# Nanobody design against type 2 DNA topoisomerase 6 subunit A

The target was type 2 DNA topoisomerase 6 subunit A from Methanomicrobia.

Target sequence: MNEELGIPVAVFTDGDPWSYRIYASVAYGAIKSAHLSEFMATPAAKFLGLQPSDIVEYELSTDKLTEQDIGALRSELSDPRFESEYWKEQIQLQLDIGKKAEQQAFAGKGLDFVTEVYLPNRLKEMGMI

Starting nanobody, numbered sequentially along the chain: QVQLVESGGGLVQAGGSLRLSCAASGRTIRFYSMGWFRQAQGKEREFVATIRARSRTTYYTNSVKGRFTISRDDATNTVYLQMNSLKPEDTAIYYCAAAAGLAGDRISVSGPYRYWGQGTQVTVSS

In silico complex, binder last:
Amino acid sequence: MNEELGIPVAVFTDGDPWSYRIYASVAYGAIKSAHLSEFMATPAAKFLGLQPSDIVEYELSTDKLTEQDIGALRSELSDPRFESEYWKEQIQLQLDIGKKAEQQAFAGKGLDFVTEVYLPNRLKEMGMI
Amino acid sequence: QVQLVESGGGLVQAGGSLRLSCAASGRTIRFYSMGWFRQAQGKEREFVATIRARSRTTYYTNSVKGRFTISRDDATNTVYLQMNSLKPEDTAIYYCAAAAGLAGDRISVSGPYRYWGQGTQVTVSS
Repeated sequence: MNEELGIPVAVFTDGDPWSYRIYASVAYGAIKSAHLSEFMATPAAKFLGLQPSDIVEYELSTDKLTEQDIGALRSELSDPRFESEYWKEQIQLQLDIGKKAEQQAFAGKGLDFVTEVYLPNRLKEMGMI
Repeated sequence: QVQLVESGGGLVQAGGSLRLSCAASGRTIRFYSMGWFRQAQGKEREFVATIRARSRTTYYTNSVKGRFTISRDDATNTVYLQMNSLKPEDTAIYYCAAAAGLAGDRISVSGPYRYWGQGTQVTVSS
């Protein structure tokens, strides 16, 4: 039944812990209990970016993580909405980088970067093309 | 956490070759720049070679250019240092290191390298 209703919504946010929580709300709604974690195996939305790994991949402009950002990222490592291998890797990578990026960092790559480089690469990684 | 384990060190005659391996575990090294450093007895740890995440651009200290080659295999989560034409001055403990982010031009030990191996001894006899 779940596959007949799955029209993927792709979420594109800033690359910071607060934005990942916005994604989680879109993808999982109000389901927040650990006893409901099996219902969270198939999120309603896919996370397009901005990924912590995008910072490394494309050498994006960044700001340092604040202490509050670090605390939020560490809290997310224990959040059931981010327990997938993907999210554990991305969150830990961001803690290792110590930096965050806004979507505007892509604009500094010139016209057409998002459409000609970023989206094709990201969609391929996600198995959508 | 990234855990790094070096292997392949040993005793070799001057002019010989060795290949060091650095096996990473805990997380993929795909998004990490990887480096080799060395420390001779009584000296400070110094940069040898680095290979960037993604672009795989390499940098070498001048004394090893043309003799050493760093490479990486992200599918097996391993980094290599091929050392040819070894000299007695190459004798040292060799350390593998990992840095997240934009570490491609980081040649200093105090750079962004956050994860280090325990080292492997390379001894070049004259």

The structures and binding effects described here, however plausible, were computed rather than measured.

## The CDR loops at the target helices

The first step, Phe31His/Arg54Ser, altered CDR1 and CDR2 of the nanobody. Phe31 had packed on the target's Ser53 and Leu93, while Arg54 lay against its Glu57 in a salt bridge. Predicted affinity fell, and the starting design remained the baseline. The variant had no reliable pose, but trading a hydrophobic ring and a long charged side chain for smaller polar groups plausibly cost packing.

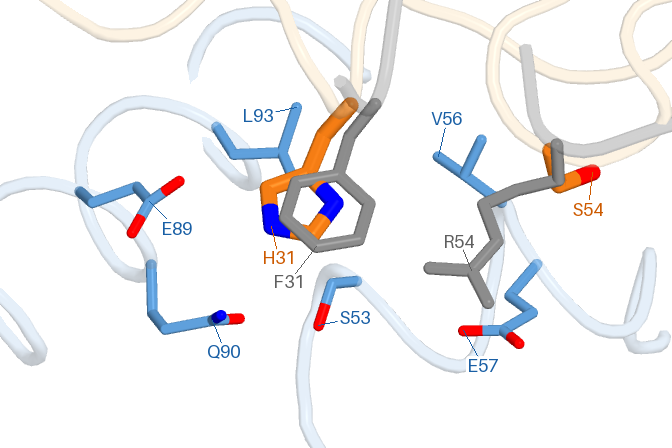
Phe31His/Arg54Ser near target Ser53, Glu57 and Leu93, with old side chains in gray, new ones in orange and target residues in blue. Dashes in these pictures mark polar contacts in a single prediction; a bond that most other predictions lack is treated as absent in the text.

Gly101Lys/Leu102Pro came next, in CDR3, where Gly101 had grazed the target's Val56 and Ile97 and Leu102 rested on its Glu59. This pair underperformed in silico. With no dependable structure to inspect, I could only suspect the loop's shape, since flexible glycine was lost just as proline constrained the neighboring backbone.

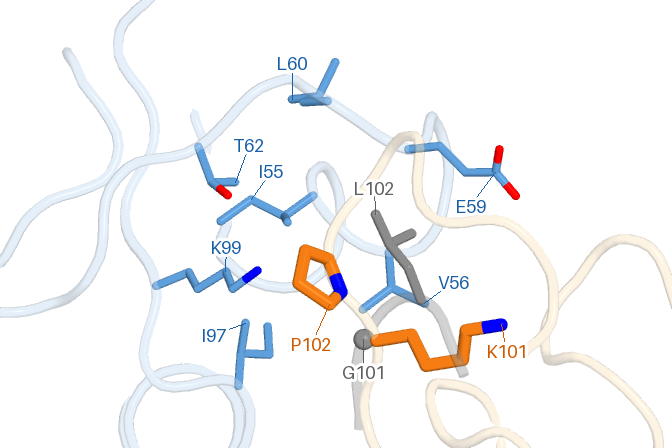
Gly101Lys/Leu102Pro laid onto the earlier design's pose, near target Val56, Glu59 and Ile97.

In Ala100Lys/Arg114Met, the outgoing alanine had packed on target Asp96 and Ile97, and the arginine had hydrogen-bonded to the backbone of target Leu95 and Asp96. Predicted affinity was far lower, and the complex could not be modelled with confidence. Lysine may have been too long for the alanine's snug site, whatever the attraction of a nearby acid, and methionine could not replace arginine's hydrogen bonding.

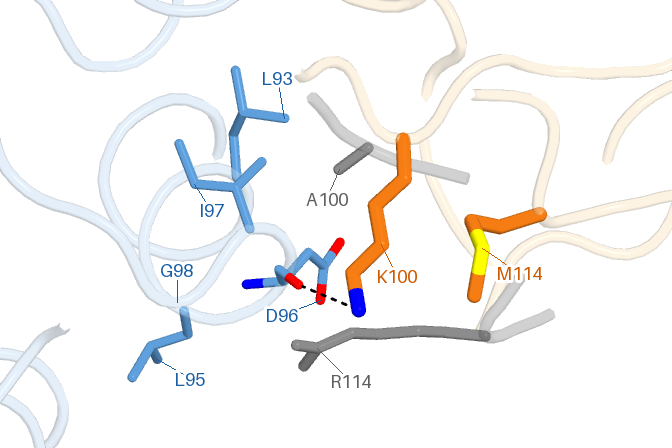
Ala100Lys/Arg114Met beside target Leu95, Asp96 and Ile97.

Phe31Leu/Tyr32Trp changed adjacent CDR1 aromatics. Phe31 sat on target Ser53 and Leu93, and Tyr32 covered Leu93 and Asp96 while hydrogen-bonding to the aspartate. The combination was predicted to be harmful. Its placement was uncertain, but leucine lacks a flat ring, and tryptophan would be unlikely to put a donor where the tyrosine hydroxyl had been.

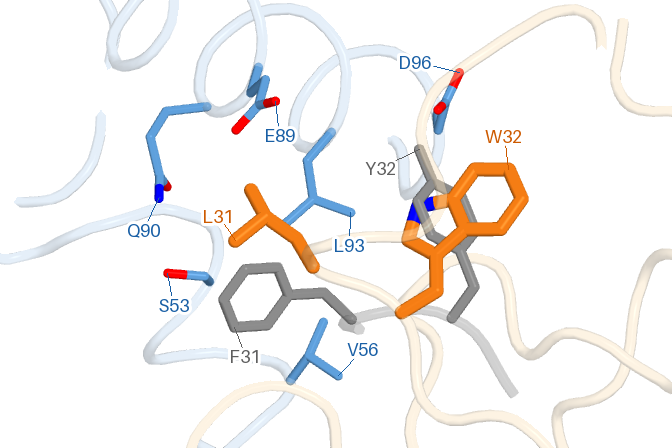
Phe31Leu/Tyr32Trp with target Ser53, Leu93 and Asp96.

## CDR3 and the surface around target Asp96

Leu102Tyr/Tyr115Arg replaced the leucine lying on target Glu59 and a tyrosine that both packed on and hydrogen-bonded to target Asp96. Predicted affinity fell sharply, and no trustworthy pose emerged. Arginine might seem a natural partner for aspartate, but a flexible chain may have been a poor substitute for a ring that held its donor in place. The added bulk at 102 could also have contributed.

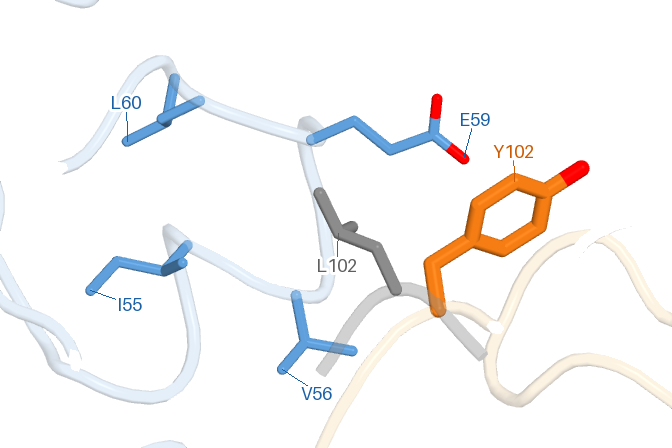
Leu102Tyr laid onto the earlier design's pose, near target Val56, Glu59 and Leu60.

The following step was Gly101Trp/Tyr115Lys, at the glycine that brushed target Val56 and Ile97 and the tyrosine bound to Asp96. It underperformed badly in silico, without settling into a clear binding mode. Lysine gave up the aromatic packing, and the large indole may not have fitted where there had been no side chain.

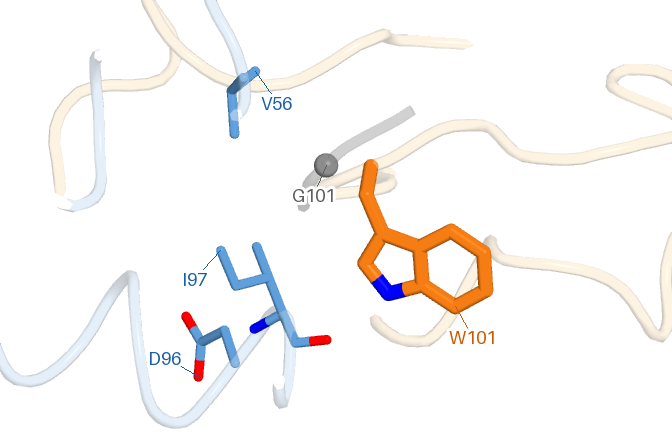
Gly101Trp near target Val56, Asp96 and Ile97.

Gly101Ser/Tyr115Lys revisited the same contacts, Gly101 by target Val56 and Ile97 and Tyr115 on Asp96. Predicted affinity was lower than the baseline's, and the pose was again unresolved. The loss was milder than in the previous step, and because both variants carried Lys115, the difference suggested that position 101 tolerated serine better than tryptophan.

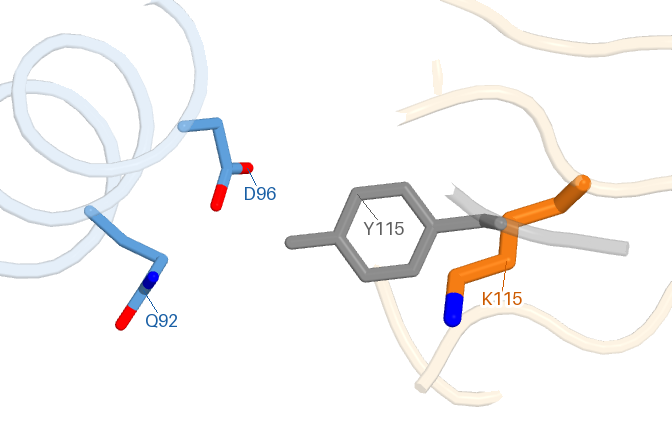
Tyr115Lys beside target Gln92 and Asp96.

## CDR1 and its neighbors across the helices

Arg27Ser/Phe31Val removed an arginine that lay on target Gln92 and formed a salt bridge with Asp96, together with the ring on Ser53 and Leu93. These mutations were predicted to be harmful. No convincing complex was obtained, though both replacements were probably too short to reach the same surfaces.

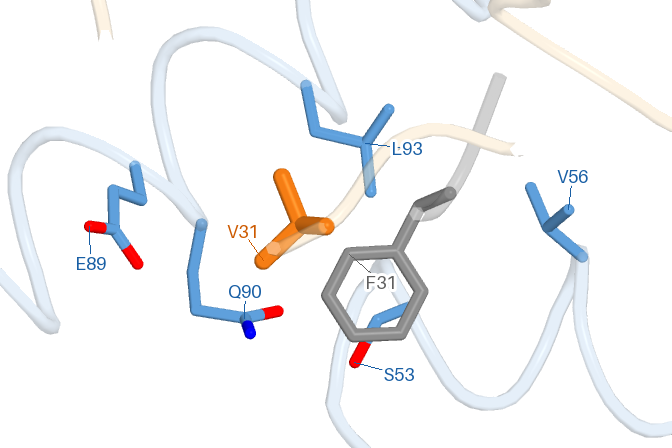
Phe31Val near target Ser53, Val56 and Leu93.

Ile29Phe/Phe31Tyr combined a residue that had no steady target contact, Ile29, with the phenylalanine on target Ser53 and Leu93. Predicted affinity rose greatly, and this became the baseline. Tyr31 kept the old contacts and extended to Val56 and Glu57. Nanobody Arg27 left Gln92 and Asp96 for target Glu89, making a salt bridge and a backbone hydrogen bond, while Arg54 exchanged its Glu57 salt bridge for a hydrogen bond to that residue's backbone.

Tyrosine seemed well suited to this spot, offering a ring to the hydrophobic residues and a polar tip to the glutamate. Phe29 made no lasting contact but may have reshaped the loop, so the credit belonged to the pair.

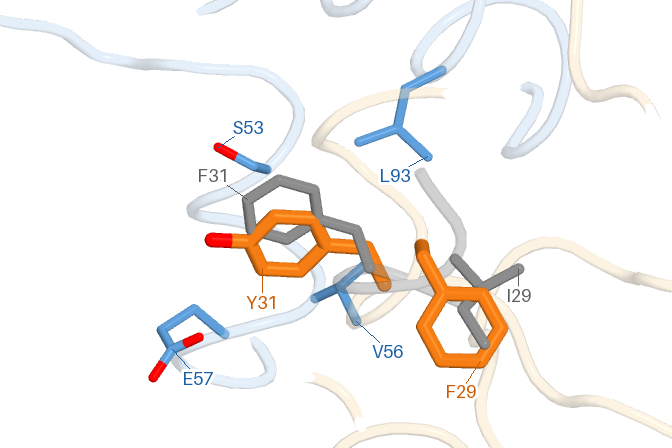
Ile29Phe/Phe31Tyr with target Ser53, Val56, Glu57 and Leu93.

Tyr32Gln/Tyr115Ile exchanged both tyrosines that packed on and hydrogen-bonded to target Asp96. Tyr32 also lay on Leu93, and Tyr115 now bonded to Gln92 as well. Predicted affinity was much lower, with no credible pose. Glutamine kept polarity and isoleucine kept hydrophobicity, but this site apparently needed the combination that tyrosine provides.

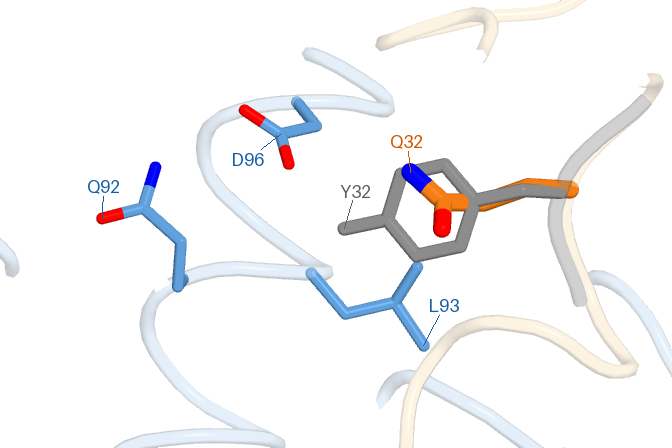
Tyr32Gln laid onto the earlier design's pose, near target Gln92, Leu93 and Asp96.

## The flanks of the interface

Arg54Ile/Arg114Tyr acted on opposite sides of the site. Arg54 had packed on target Glu57, bonded to its backbone and formed a salt bridge with Glu59, while Arg114 by now simply rested on Asp96. The variant outperformed the baseline in silico and replaced it. Ile54 packed on Val56 and Glu57, and Tyr114 lay on Asp96 and hydrogen-bonded to its backbone. Nanobody Ala103 gained contact with Glu59, and Tyr115 lost its bond to Gln92.

Even on this acidic surface, close packing may have been worth more than flexible positive charges, since exposed salt bridges compete with water. Neither mutation was tested alone.

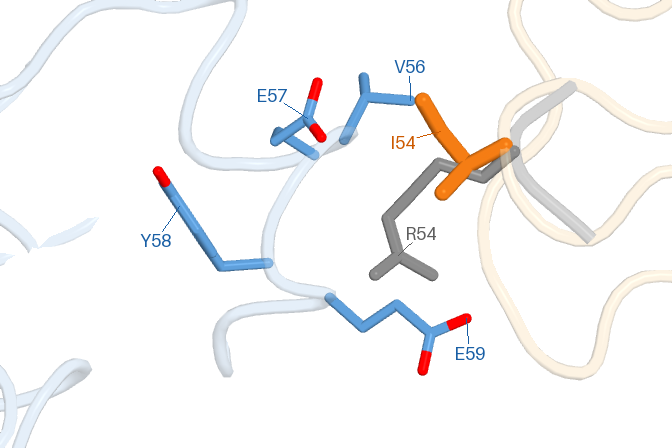
Arg54Ile beside target Val56, Glu57 and Glu59.

In Thr28Gln/Tyr31Trp, the threonine had packed on target Glu89 and the tyrosine had spanned Ser53, Val56, Glu57 and Leu93. The pair was predicted to be very harmful. Gln28 only skimmed Glu89, and Trp31 lost Glu57. Nanobody Arg27 gave up its backbone bond to Glu89 and returned to Gln92 and Asp96, while Ala103 left Glu59. The larger side chains seemed to have pushed CDR1 out of its favorable arrangement.

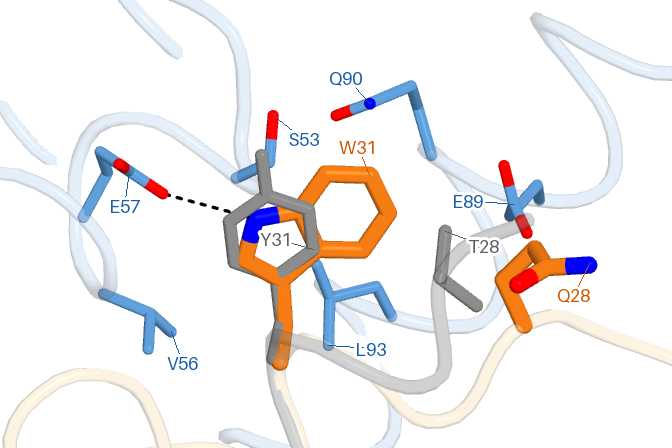
Thr28Gln/Tyr31Trp with target Ser53, Val56, Glu57, Glu89 and Leu93.

Arg30Asn/Ile54Arg took away Arg30's salt bridge with target Glu57 and the isoleucine packed on Val56 and Glu57. Predicted affinity fell steeply, and the model gave no firm placement. Arginine at 54 had been compatible with earlier baselines, so losing Arg30 probably mattered too, and the restored charge evidently did not compensate.

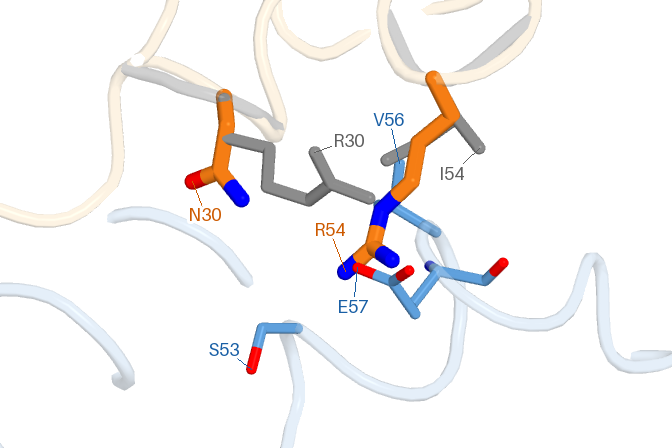
Arg30Asn/Ile54Arg laid onto the earlier design's pose, near target Ser53, Val56 and Glu57.

## The CDR3 backbone and its contacts

Ala100Pro/Ser108Asp changed the alanine on target Asp96 and Ile97 and a serine with no persistent target contact. It was predicted to be helpful and was carried forward. Pro100 kept the same partners, Asp108 made no stable contact, and Tyr114 lost its hydrogen bond to the Asp96 backbone. The contacts did not explain the gain. Proline may have stiffened the loop in a useful shape, though Asp108 could have played a part.

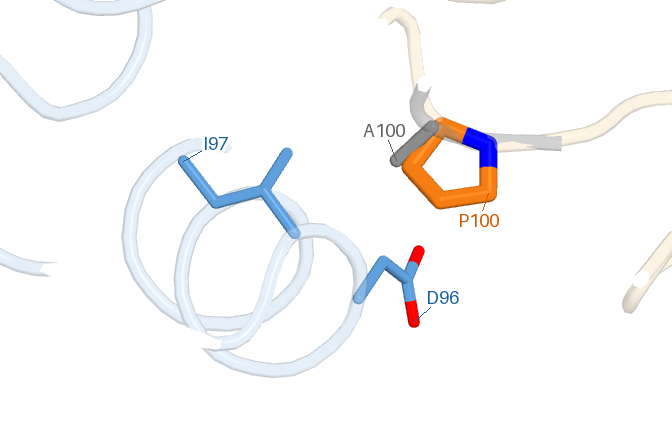
Ala100Pro against target Asp96 and Ile97.

Gly101Tyr/Tyr115His replaced the glycine lightly touching target Val56 and the tyrosine packed on and bonded to Asp96. Predicted affinity was lower, so the baseline stood. Tyr101 found no steady partner, and His115 kept the hydrogen bond but lost the packing. A regained salt bridge from nanobody Arg27 to target Glu89 was not enough, suggesting that the full tyrosine ring at 115, the glycine at 101, or both were important.

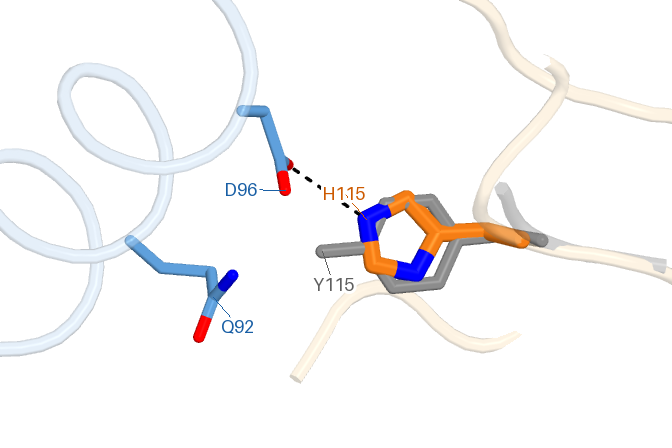
Tyr115His beside target Gln92 and Asp96.

## What the target asks of a binder

The best design carried Ile29Phe/Phe31Tyr/Arg54Ile/Ala100Pro/Ser108Asp/Arg114Tyr. Its predicted affinity was far higher than the starting nanobody's, and its interface was modelled with confidence.

Final sequence: QVQLVESGGGLVQAGGSLRLSCAASGRTFRYYSMGWFRQAQGKEREFVATIRAISRTTYYTNSVKGRFTISRDDATNTVYLQMNSLKPEDTAIYYCAAAPGLAGDRIDVSGPYYYWGQGTQVTVSS

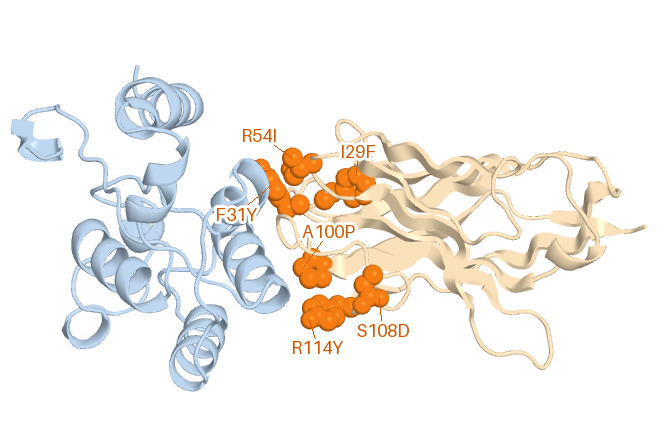
The whole final complex, with the target in pale blue, the nanobody in pale orange and side chains that differ from the start as orange spheres.

The predictions favored tyrosines at the center of the interface. Nanobody Tyr31 spanned target Ser53, Val56, Glu57 and Leu93, and in the final model also hydrogen-bonded to Glu57. Tyr32 and Tyr115 each gave target Asp96 both packing and a hydrogen bond, with Tyr114 resting alongside.

Around them, the models preferred compact hydrophobic residues: Ile54 on target Val56 and Glu57, Pro100 on Asp96 and Ile97, Leu102 on Ile97 and Ala103 on Glu59. Arg30 supplied a salt bridge to target Glu57, while Thr28 and the Arg27 backbone held Glu89.

The predictions argued against replacing Tyr32 or Tyr115, putting a smaller residue or tryptophan at 31, adding a side chain at 101, or introducing lysine or arginine merely because an acid was near. Since every step paired mutations, these remained inferences about individual positions, but well-fitted packing with well-placed hydrogen bonds generally did better in silico than added charge or bulk.